Student: How does a nanobody grip a site that mixes greasy side chains, charges and exposed backbone? The target is a DUF3781 domain-containing protein.

Target sequence: MGVETAASEELIAGLSKLHTTKLGAERIRRNLSLESEDDVVGWCREQITNPDVKISRKGKNFYVYLDGCEITIHARSCSIITAHVVFKRE

Starting nanobody: EVQLVESGGGLVQPGRSLTLSCAASGFTASRSQMGWYRQAPGKQRELVAAIFNKITYYADSVKGRFTISRDNAKNSIYLQMNSLRPEDTALYYCARQLGGVDSDDYAYWGQGTQVTVSS

Predicted complex (target, then binder):
């Protein structure tokens, strides 16, 4: 029961290019309360490859949902823009 | 293989306290959003409290009375419920939230533990 099978395949095909900026990594660590030494890109890759993940494409971005977290990835470059915790739908 | 086992419910008088426990297996609770939901008869299930890493959320109806916490060594979460009221009476579920904000098909649930607050 996947959300977006085509989007999942597209993002997975580009996983070797997954990256973020120094400031992006710092923002994600802060937003998710990760430790300063944690590998942000590795953490995100783990989410994307988890069989329970839901991936959708909207416009220029992939939106990755797992464990109540949302990761936003620029589709063309595979740059991780941000990630944050979502407790309740607004 | 994901399992969530709640315990700690019971019958208590208004004003008293209870601590609920949820033992998780099949995944790492400390890297997941975990939460407590409750459902009273005839009502929709509602989110009571949630935790992700060090970040917590509480429903307005329980703020200041309930505290969610996690013990990473035991792969468990807890709900400390103080100053209990009759309206807290419900079946309390532990949950691992998989998707966004919907309470739909993308969460794992325990079987629940009953909390009854009554004179």
């Amino acid at each position: 029961m996947g959300v977006e099978t085509a989007a999942s395949e597209e993002l997975i095909a580009g996983l070797s290019k997954l990256h973020t900026t120094k400031l992006g990594a710092e923002r994600i660590r802060r937003n998710l309360s990760l430790e300063s030494e944690d590998d942000v890109v590795g953490w995100c890759r783990e989410q994307i490859t988890n069989p329970d993940v839901k991936i959708s494409r909207k416009g220029k971005n992939f939106y990755v949902y797992l464990d109540g977290c949302e990761i936003t990835i620029h589709a063309r470059s595979c740059s991780i823009i941000t990630a944050h915790v979502v407790f309740k739908r607004e | 293989e994901v399992q969530l086992v709640e315990s700690g419910g019971g019958l208590v008088q208004p004003g008293r306290s209870l601590t609920l426990s949820c033992a998780a297996s099949g995944f790492t609770a400390s890297r997941s959003q975990m939460g407590w939901y409750r459902q009273a008869p005839g009502k929709q299930r509602e989110l009571v409290a949630a935790i992700f890493n060090k970040i917590t959320y509480y429903a307005d109806s329980v703020k200041g009375r309930f505290t969610i916490s996690r013990d990473n060594a035991k792969n468990s979460i807890y709900l400390q419920m103080n100053s209990l009221r009759p309206e807290d009476t419900a079946l309390y579920y532990c949950a691992r939230q998989l998707g966004g904000v919907d309470s739909d098909d993308y969460a794992y649930w325990g079987q629940g533990t009953q909390v009854t607050v009554s004179s």

Tutor: It has to cover nonpolar surface while giving buried polar groups new partners. Every structure and outcome here comes from computation, and none from measurement. Residues are numbered sequentially along each chain, without an antibody scheme.

Student: True or false: with p.Phe52Tyr/p.Leu98Met/p.Asp102Tyr, predicted binding weakens.

Tutor: False; it improves, and this candidate becomes the baseline. In CDR2, Tyr52 keeps target Leu32, Cys69 and Val85 but leaves Phe87. In CDR3, Met98 adds contact with target Asp52 and a backbone hydrogen bond to Gly68, while Tyr102 settles against target Tyr65. No single mutation can take the credit.

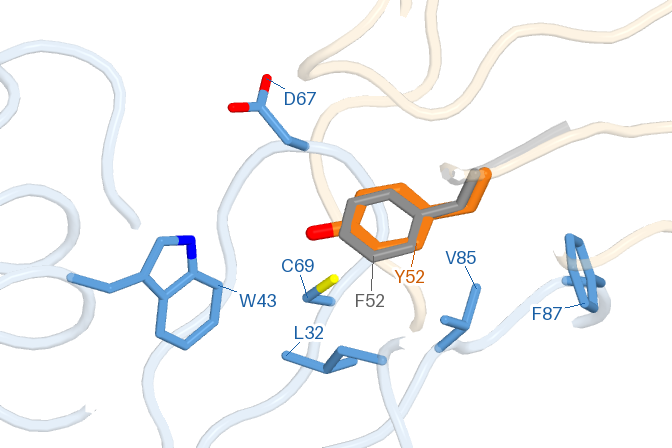
The p.Phe52Tyr site, with the old side chain gray, the new one orange and target residues, including Leu32, Cys69 and Val85, blue. The close-ups each come from a single predicted structure, whose polar contacts are dashed; the text follows the consensus of the predictions, so the two can differ.

Student: Where does p.Ser32Val land relative to the baseline?

Tutor: Below it, by prediction. This CDR1 serine only grazes target Asp67. Valine leans on it, and binder Tyr106 loses its hydrogen bond to the target's Asp52 backbone. A greasy group may be a poor neighbour for a carboxylate.

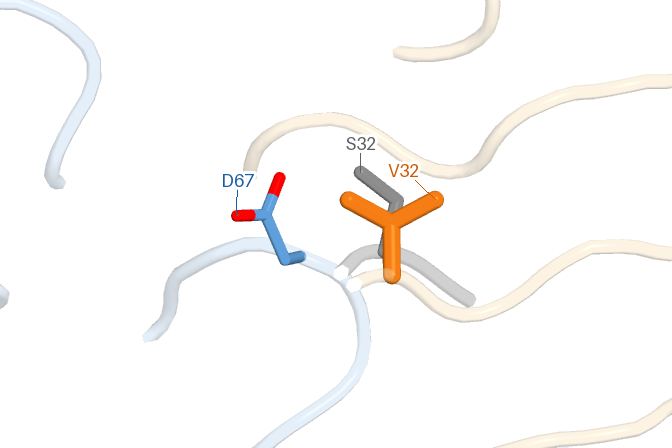
The p.Ser32Val site beside target Asp67.

Student: After p.Tyr52Arg/p.Gln97Ile/p.Met98Leu, how well does the nanobody bind?

Tutor: Far less well, the prediction says. Arg52 bonds to the target's Asp67 backbone but abandons Leu32 and Cys69. Binder positions 97 and 98 lose their backbone bonds to target Asp67 and Gly68. Both packing and backbone pairing suffer, though the blame cannot be divided among the mutations.

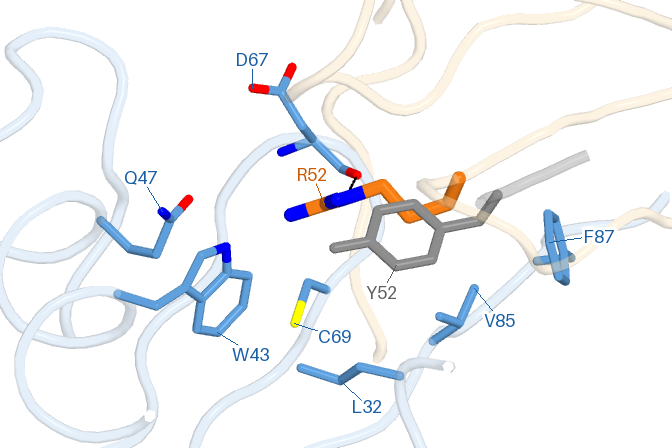
The p.Tyr52Arg site with target Leu32, Asp67, Cys69 and Val85.

Student: True or false: p.Thr28Ser is expected to bind less well than the baseline.

Tutor: True. Neither residue at this CDR1 position makes lasting contact with the target. Framework Leu47 loses contact with target Phe87, but the contacts offer no clear explanation.

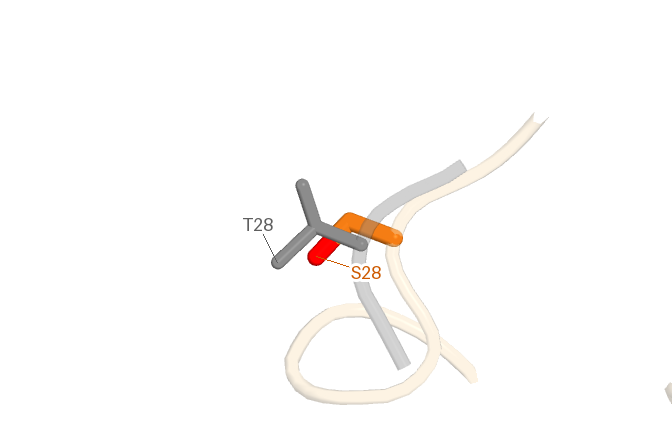
The p.Thr28Ser site, with no target residue near enough to draw.

Student: Where does p.Gly99Glu land?

Tutor: Far below the baseline in predicted binding. The CDR3 glycine brushes target Tyr65 and Gly68. Glutamate only skims target Lys54, Gly68 and Lys88, forming no salt bridge, and binder Tyr106 loses its bond to target Asp52. The loop may need glycine's small size or flexibility.

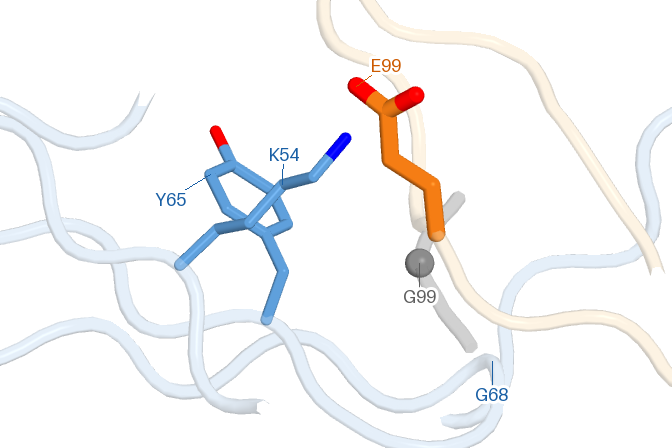
The p.Gly99Glu site with target Lys54, Tyr65 and Gly68.

Student: How well does it bind after p.Tyr52Trp?

Tutor: Less well than before, as modelled. Tryptophan keeps tyrosine's partners and adds target Trp43, but binder Asn53 lets go of target Ser33, and binder Arg31 loses a salt bridge to target Glu46. The larger ring may displace its neighbours.

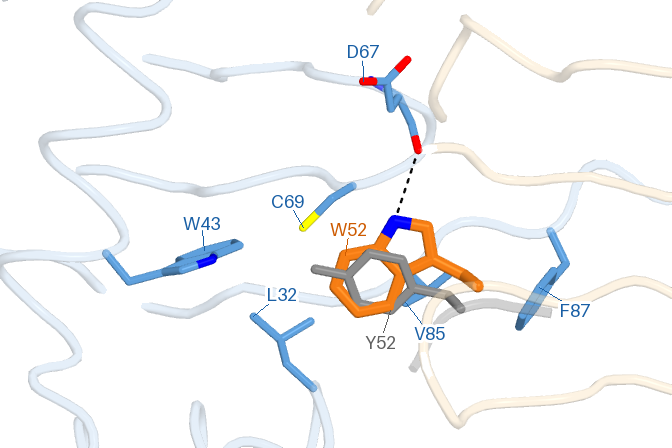
The p.Tyr52Trp site with target Leu32, Trp43, Cys69 and Val85.

Student: True or false: p.Asn53Phe weakens predicted binding.

Tutor: True, and greatly. In CDR2, Asn53 hydrogen-bonds to the backbone of target Leu32 and Ser33, which a phenyl ring cannot do. This candidate cannot be placed reliably on the target, so its new contacts are unknown.

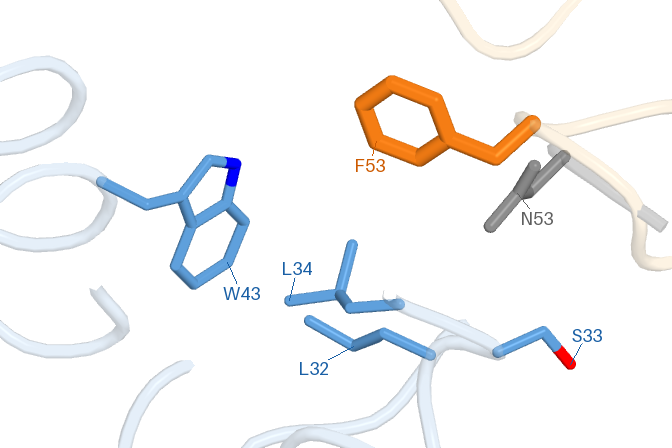
The p.Asn53Phe site with target Leu32, Ser33, Leu34 and Trp43.

Student: Where does p.Val101Gly stand against the baseline?

Tutor: Above it in the predictions, so it is carried forward. Valine in this CDR3 position only brushes target Tyr65 and Arg89, and glycine only brushes Val86, but binder Gln97 gains contact with target Lys88. Dropping a little-used side chain may let the loop settle.

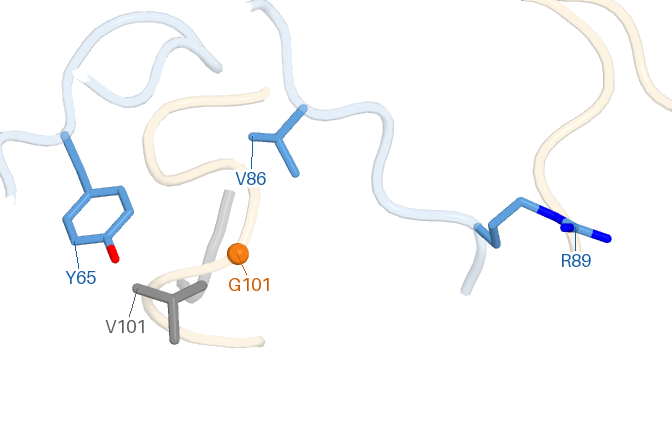
The p.Val101Gly site with target Tyr65, Val86 and Arg89.

Student: After p.Met98Leu/p.Gly100Ile/p.Tyr102Glu, how well does it bind?

Tutor: Predicted binding is much weaker. Ile100 rests on target Val86, but Leu98 loses the backbone bond to target Gly68. In the baseline, Tyr102 hydrogen-bonds to target Glu4 and lies against Glu4, Lys54 and Tyr65; glutamate keeps only Lys54. Those losses may together outweigh any gain.

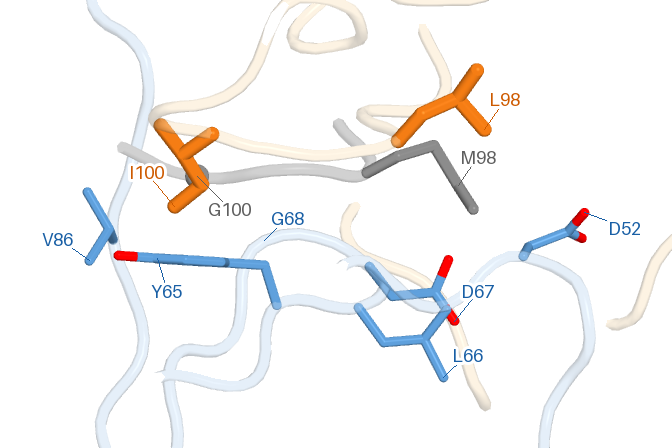
The p.Met98Leu/p.Gly100Ile sites with target Asp67, Gly68 and Val86.

Student: True or false: with p.Gln33Val, it no longer matches the baseline.

Tutor: True; it is predicted to bind far less well. In CDR1, Gln33 hydrogen-bonds to the backbone of target Gly68 and Val86. Valine still contacts target Gly68 and Phe87, and its backbone pairs with Asp67, but its side chain cannot replace those bonds, which probably explains the drop.

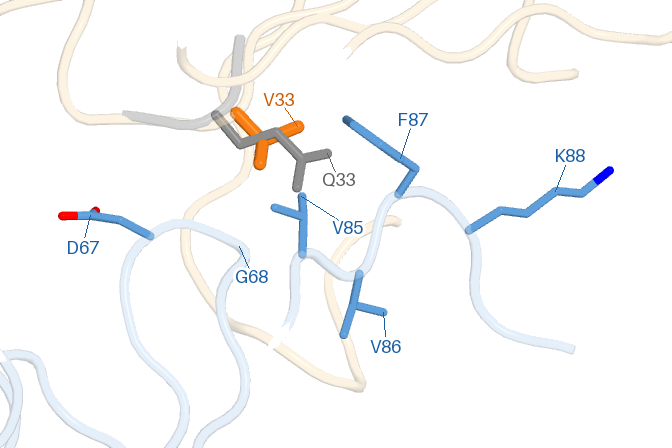
The p.Gln33Val site with target Gly68, Val86 and Phe87.

Student: Where does p.Asn53Asp land?

Tutor: Far below the baseline, as computed. The bonds to the backbone of target Leu32 and Ser33 vanish, and binder Tyr52 and Ile55 lose contacts there too. Aspartate has asparagine's shape but is charged and lacks its hydrogen-bond donor, suggesting that the amide matters.

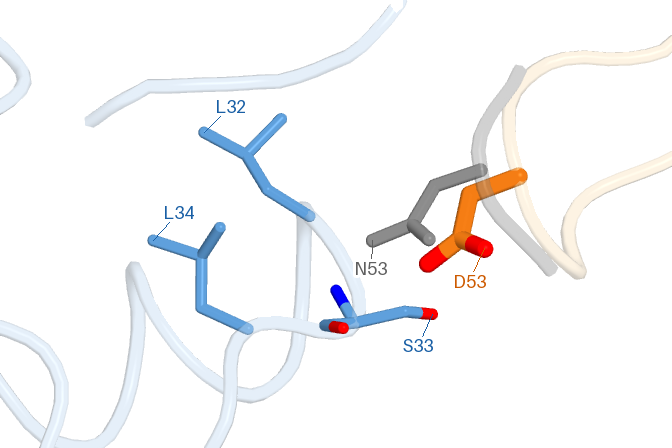
The p.Asn53Asp site with target Leu32, Ser33 and Leu34.

Student: How does it bind after p.Lys54His/p.Met98Ile/p.Tyr102Asp?

Tutor: Much less well, by prediction. Binder position 54, in CDR2, trades a salt bridge with target Glu35 for contact with Ser33. Ile98 loses the backbone bond to target Gly68, and Asp102 gives up all of tyrosine's partners. Any of these could contribute.

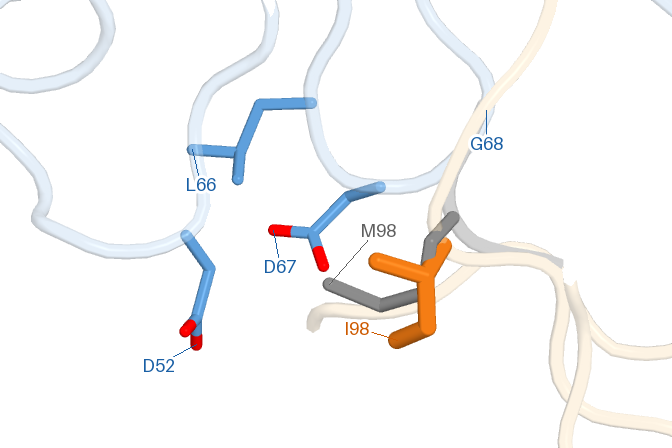
The p.Met98Ile site with target Asp52, Leu66, Asp67 and Gly68.

Student: True or false: p.Gly100Val lowers predicted affinity.

Tutor: False; it rises, and this becomes the baseline. Where glycine hardly reaches the target, valine nestles against its Val86, Phe87, Lys88 and Arg89. Binder Asp104 gains a salt bridge to target Arg89, and Met98 a backbone bond to target Leu66. Covering this loop seems to outweigh the contacts lost by framework Tyr37 and Leu47.

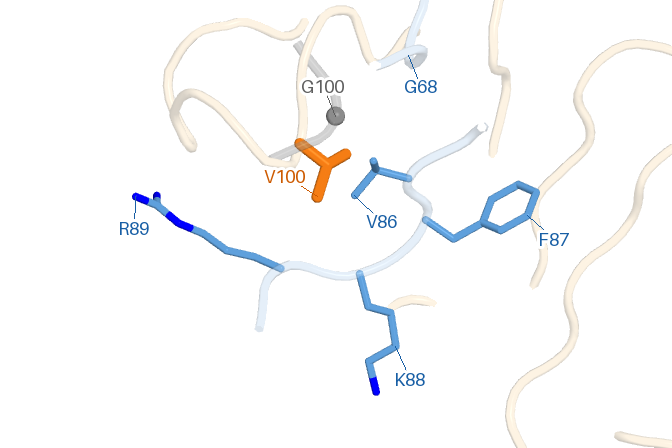
The p.Gly100Val site with target Val86, Phe87, Lys88 and Arg89.

Student: Where does p.Ser32Asn land relative to that baseline?

Tutor: Far below, in the predictions. Both residues merely graze target Asp67, but binder Met98 loses its backbone bonds to target Leu66 and Gly68. Since polar asparagine and greasy valine both do worse, serine's small size may be what counts.

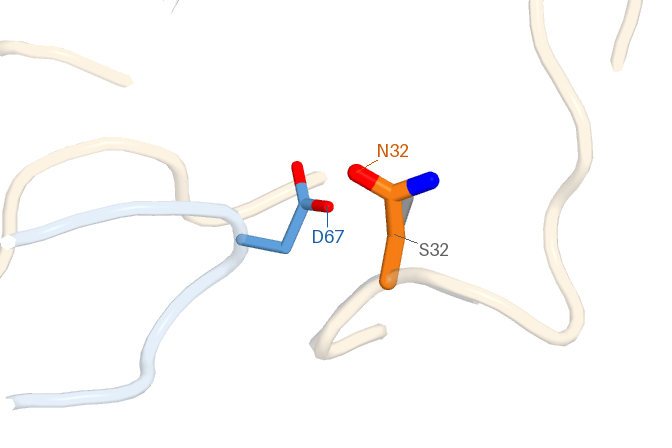
The p.Ser32Asn site beside target Asp67.

Student: After p.Gln33His, how well does it bind?

Tutor: It is expected to bind far less well. Histidine still rests on target Gly68 and Phe87 but loses the hydrogen bonds to Asp67, Gly68 and Val86. As with valine, filling the space seems no substitute for glutamine's amide.

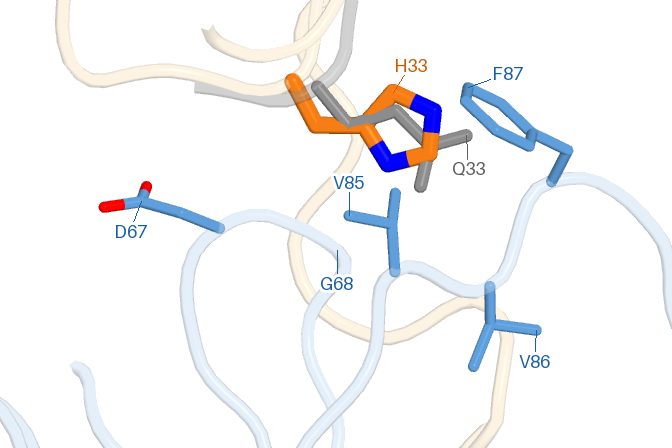
The p.Gln33His site with target Asp67, Gly68, Val86 and Phe87.

Student: True or false: p.Arg31His falls short of the baseline.

Tutor: True, modelled binding is weaker. This CDR1 arginine lightly touches target Glu46 and Asp67, and histidine only Asp67. Losing positive charge near these acids may matter, as may the lost salt bridge between binder Asp104 and target Arg89.

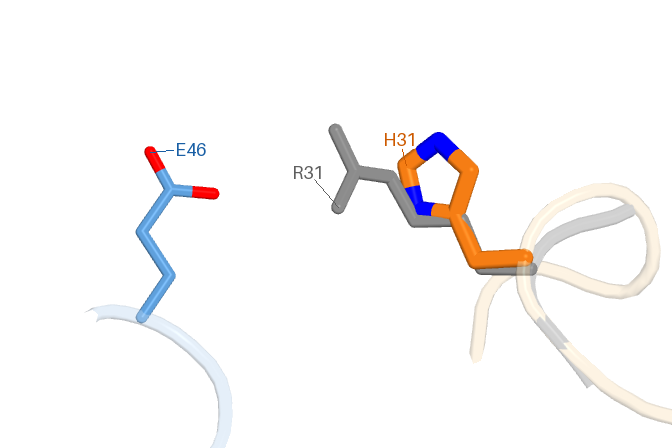
The p.Arg31His site beside target Glu46.

Student: Where does p.Tyr57Asp land?

Tutor: Far below the baseline in predicted binding. In CDR2, Tyr57 lies against target Phe87 and Lys88. Aspartate keeps Phe87 and gains a salt bridge to target Arg89, yet binder Leu47 and Val100 both come off Phe87. A new charge pair apparently cannot repay the disturbed hydrophobic cluster.

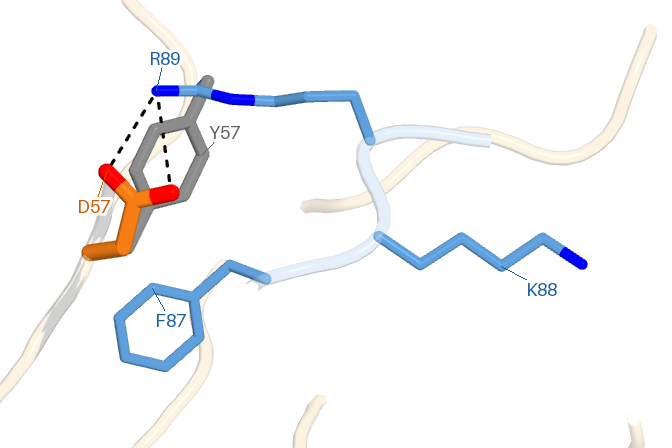
The p.Tyr57Asp site with target Phe87, Lys88 and Arg89.

Student: How well does it bind after p.Tyr102Glu alone?

Tutor: Far less well, as computed. Tyrosine's contacts with target Glu4, Lys54 and Tyr65 disappear, and glutamate finds no stable partner. This isolates the position: the ring and hydroxyl probably suit the patch, whereas an acid may be repelled by Glu4.

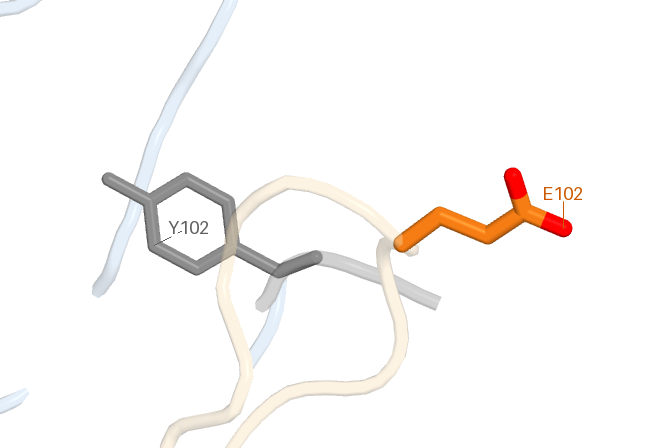
The p.Tyr102Glu site, with the old binder laid onto the new pose and no target residue near enough to draw.

Student: Which candidate is best overall?

Tutor: The one carrying p.Phe52Tyr/p.Leu98Met/p.Gly100Val/p.Val101Gly/p.Asp102Tyr. It is predicted to bind far better than the start, with a confidently modelled interface.

Its sequence: EVQLVESGGGLVQPGRSLTLSCAASGFTASRSQMGWYRQAPGKQRELVAAIYNKITYYADSVKGRFTISRDNAKNSIYLQMNSLRPEDTALYYCARQMGVGYSDDYAYWGQGTQVTVSS

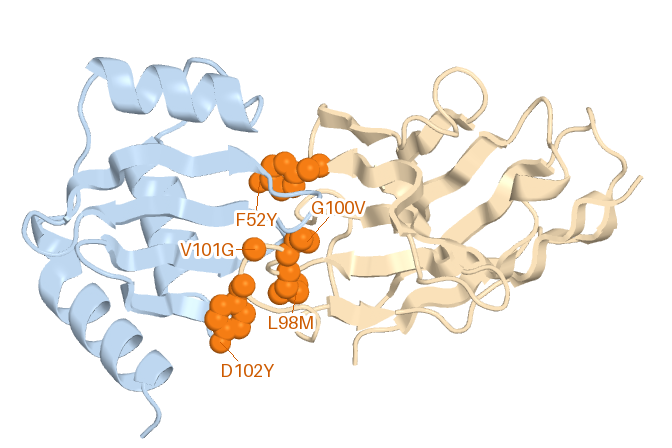
The whole final complex, with the target pale blue, the binder pale orange and side chains that differ from the start as orange spheres.

Student: So what does this target want from a binder?

Tutor: The predictions favor partners for its exposed backbone: binder Gln33's amide for target Gly68 and Val86, binder Asn53's amide for target Leu32 and Ser33, and the backbone of binder Gln97 and Met98 along target Leu66 to Gly68. Around these, they favor binder Tyr52 on target Leu32, Cys69 and Val85, binder Tyr57 and a compact, nonpolar Val100 around target Phe87, and binder Tyr102 by target Glu4 and Tyr65. The gains from introducing Tyr52 and Met98 are never isolated.

They also favor small residues at binder positions 32, 99 and 101, and keeping Thr28 and Arg31. They argue against acids at binder positions 53, 57, 99 and 102, a bulkier ring at 52, and replacing either amide at 33 or 53.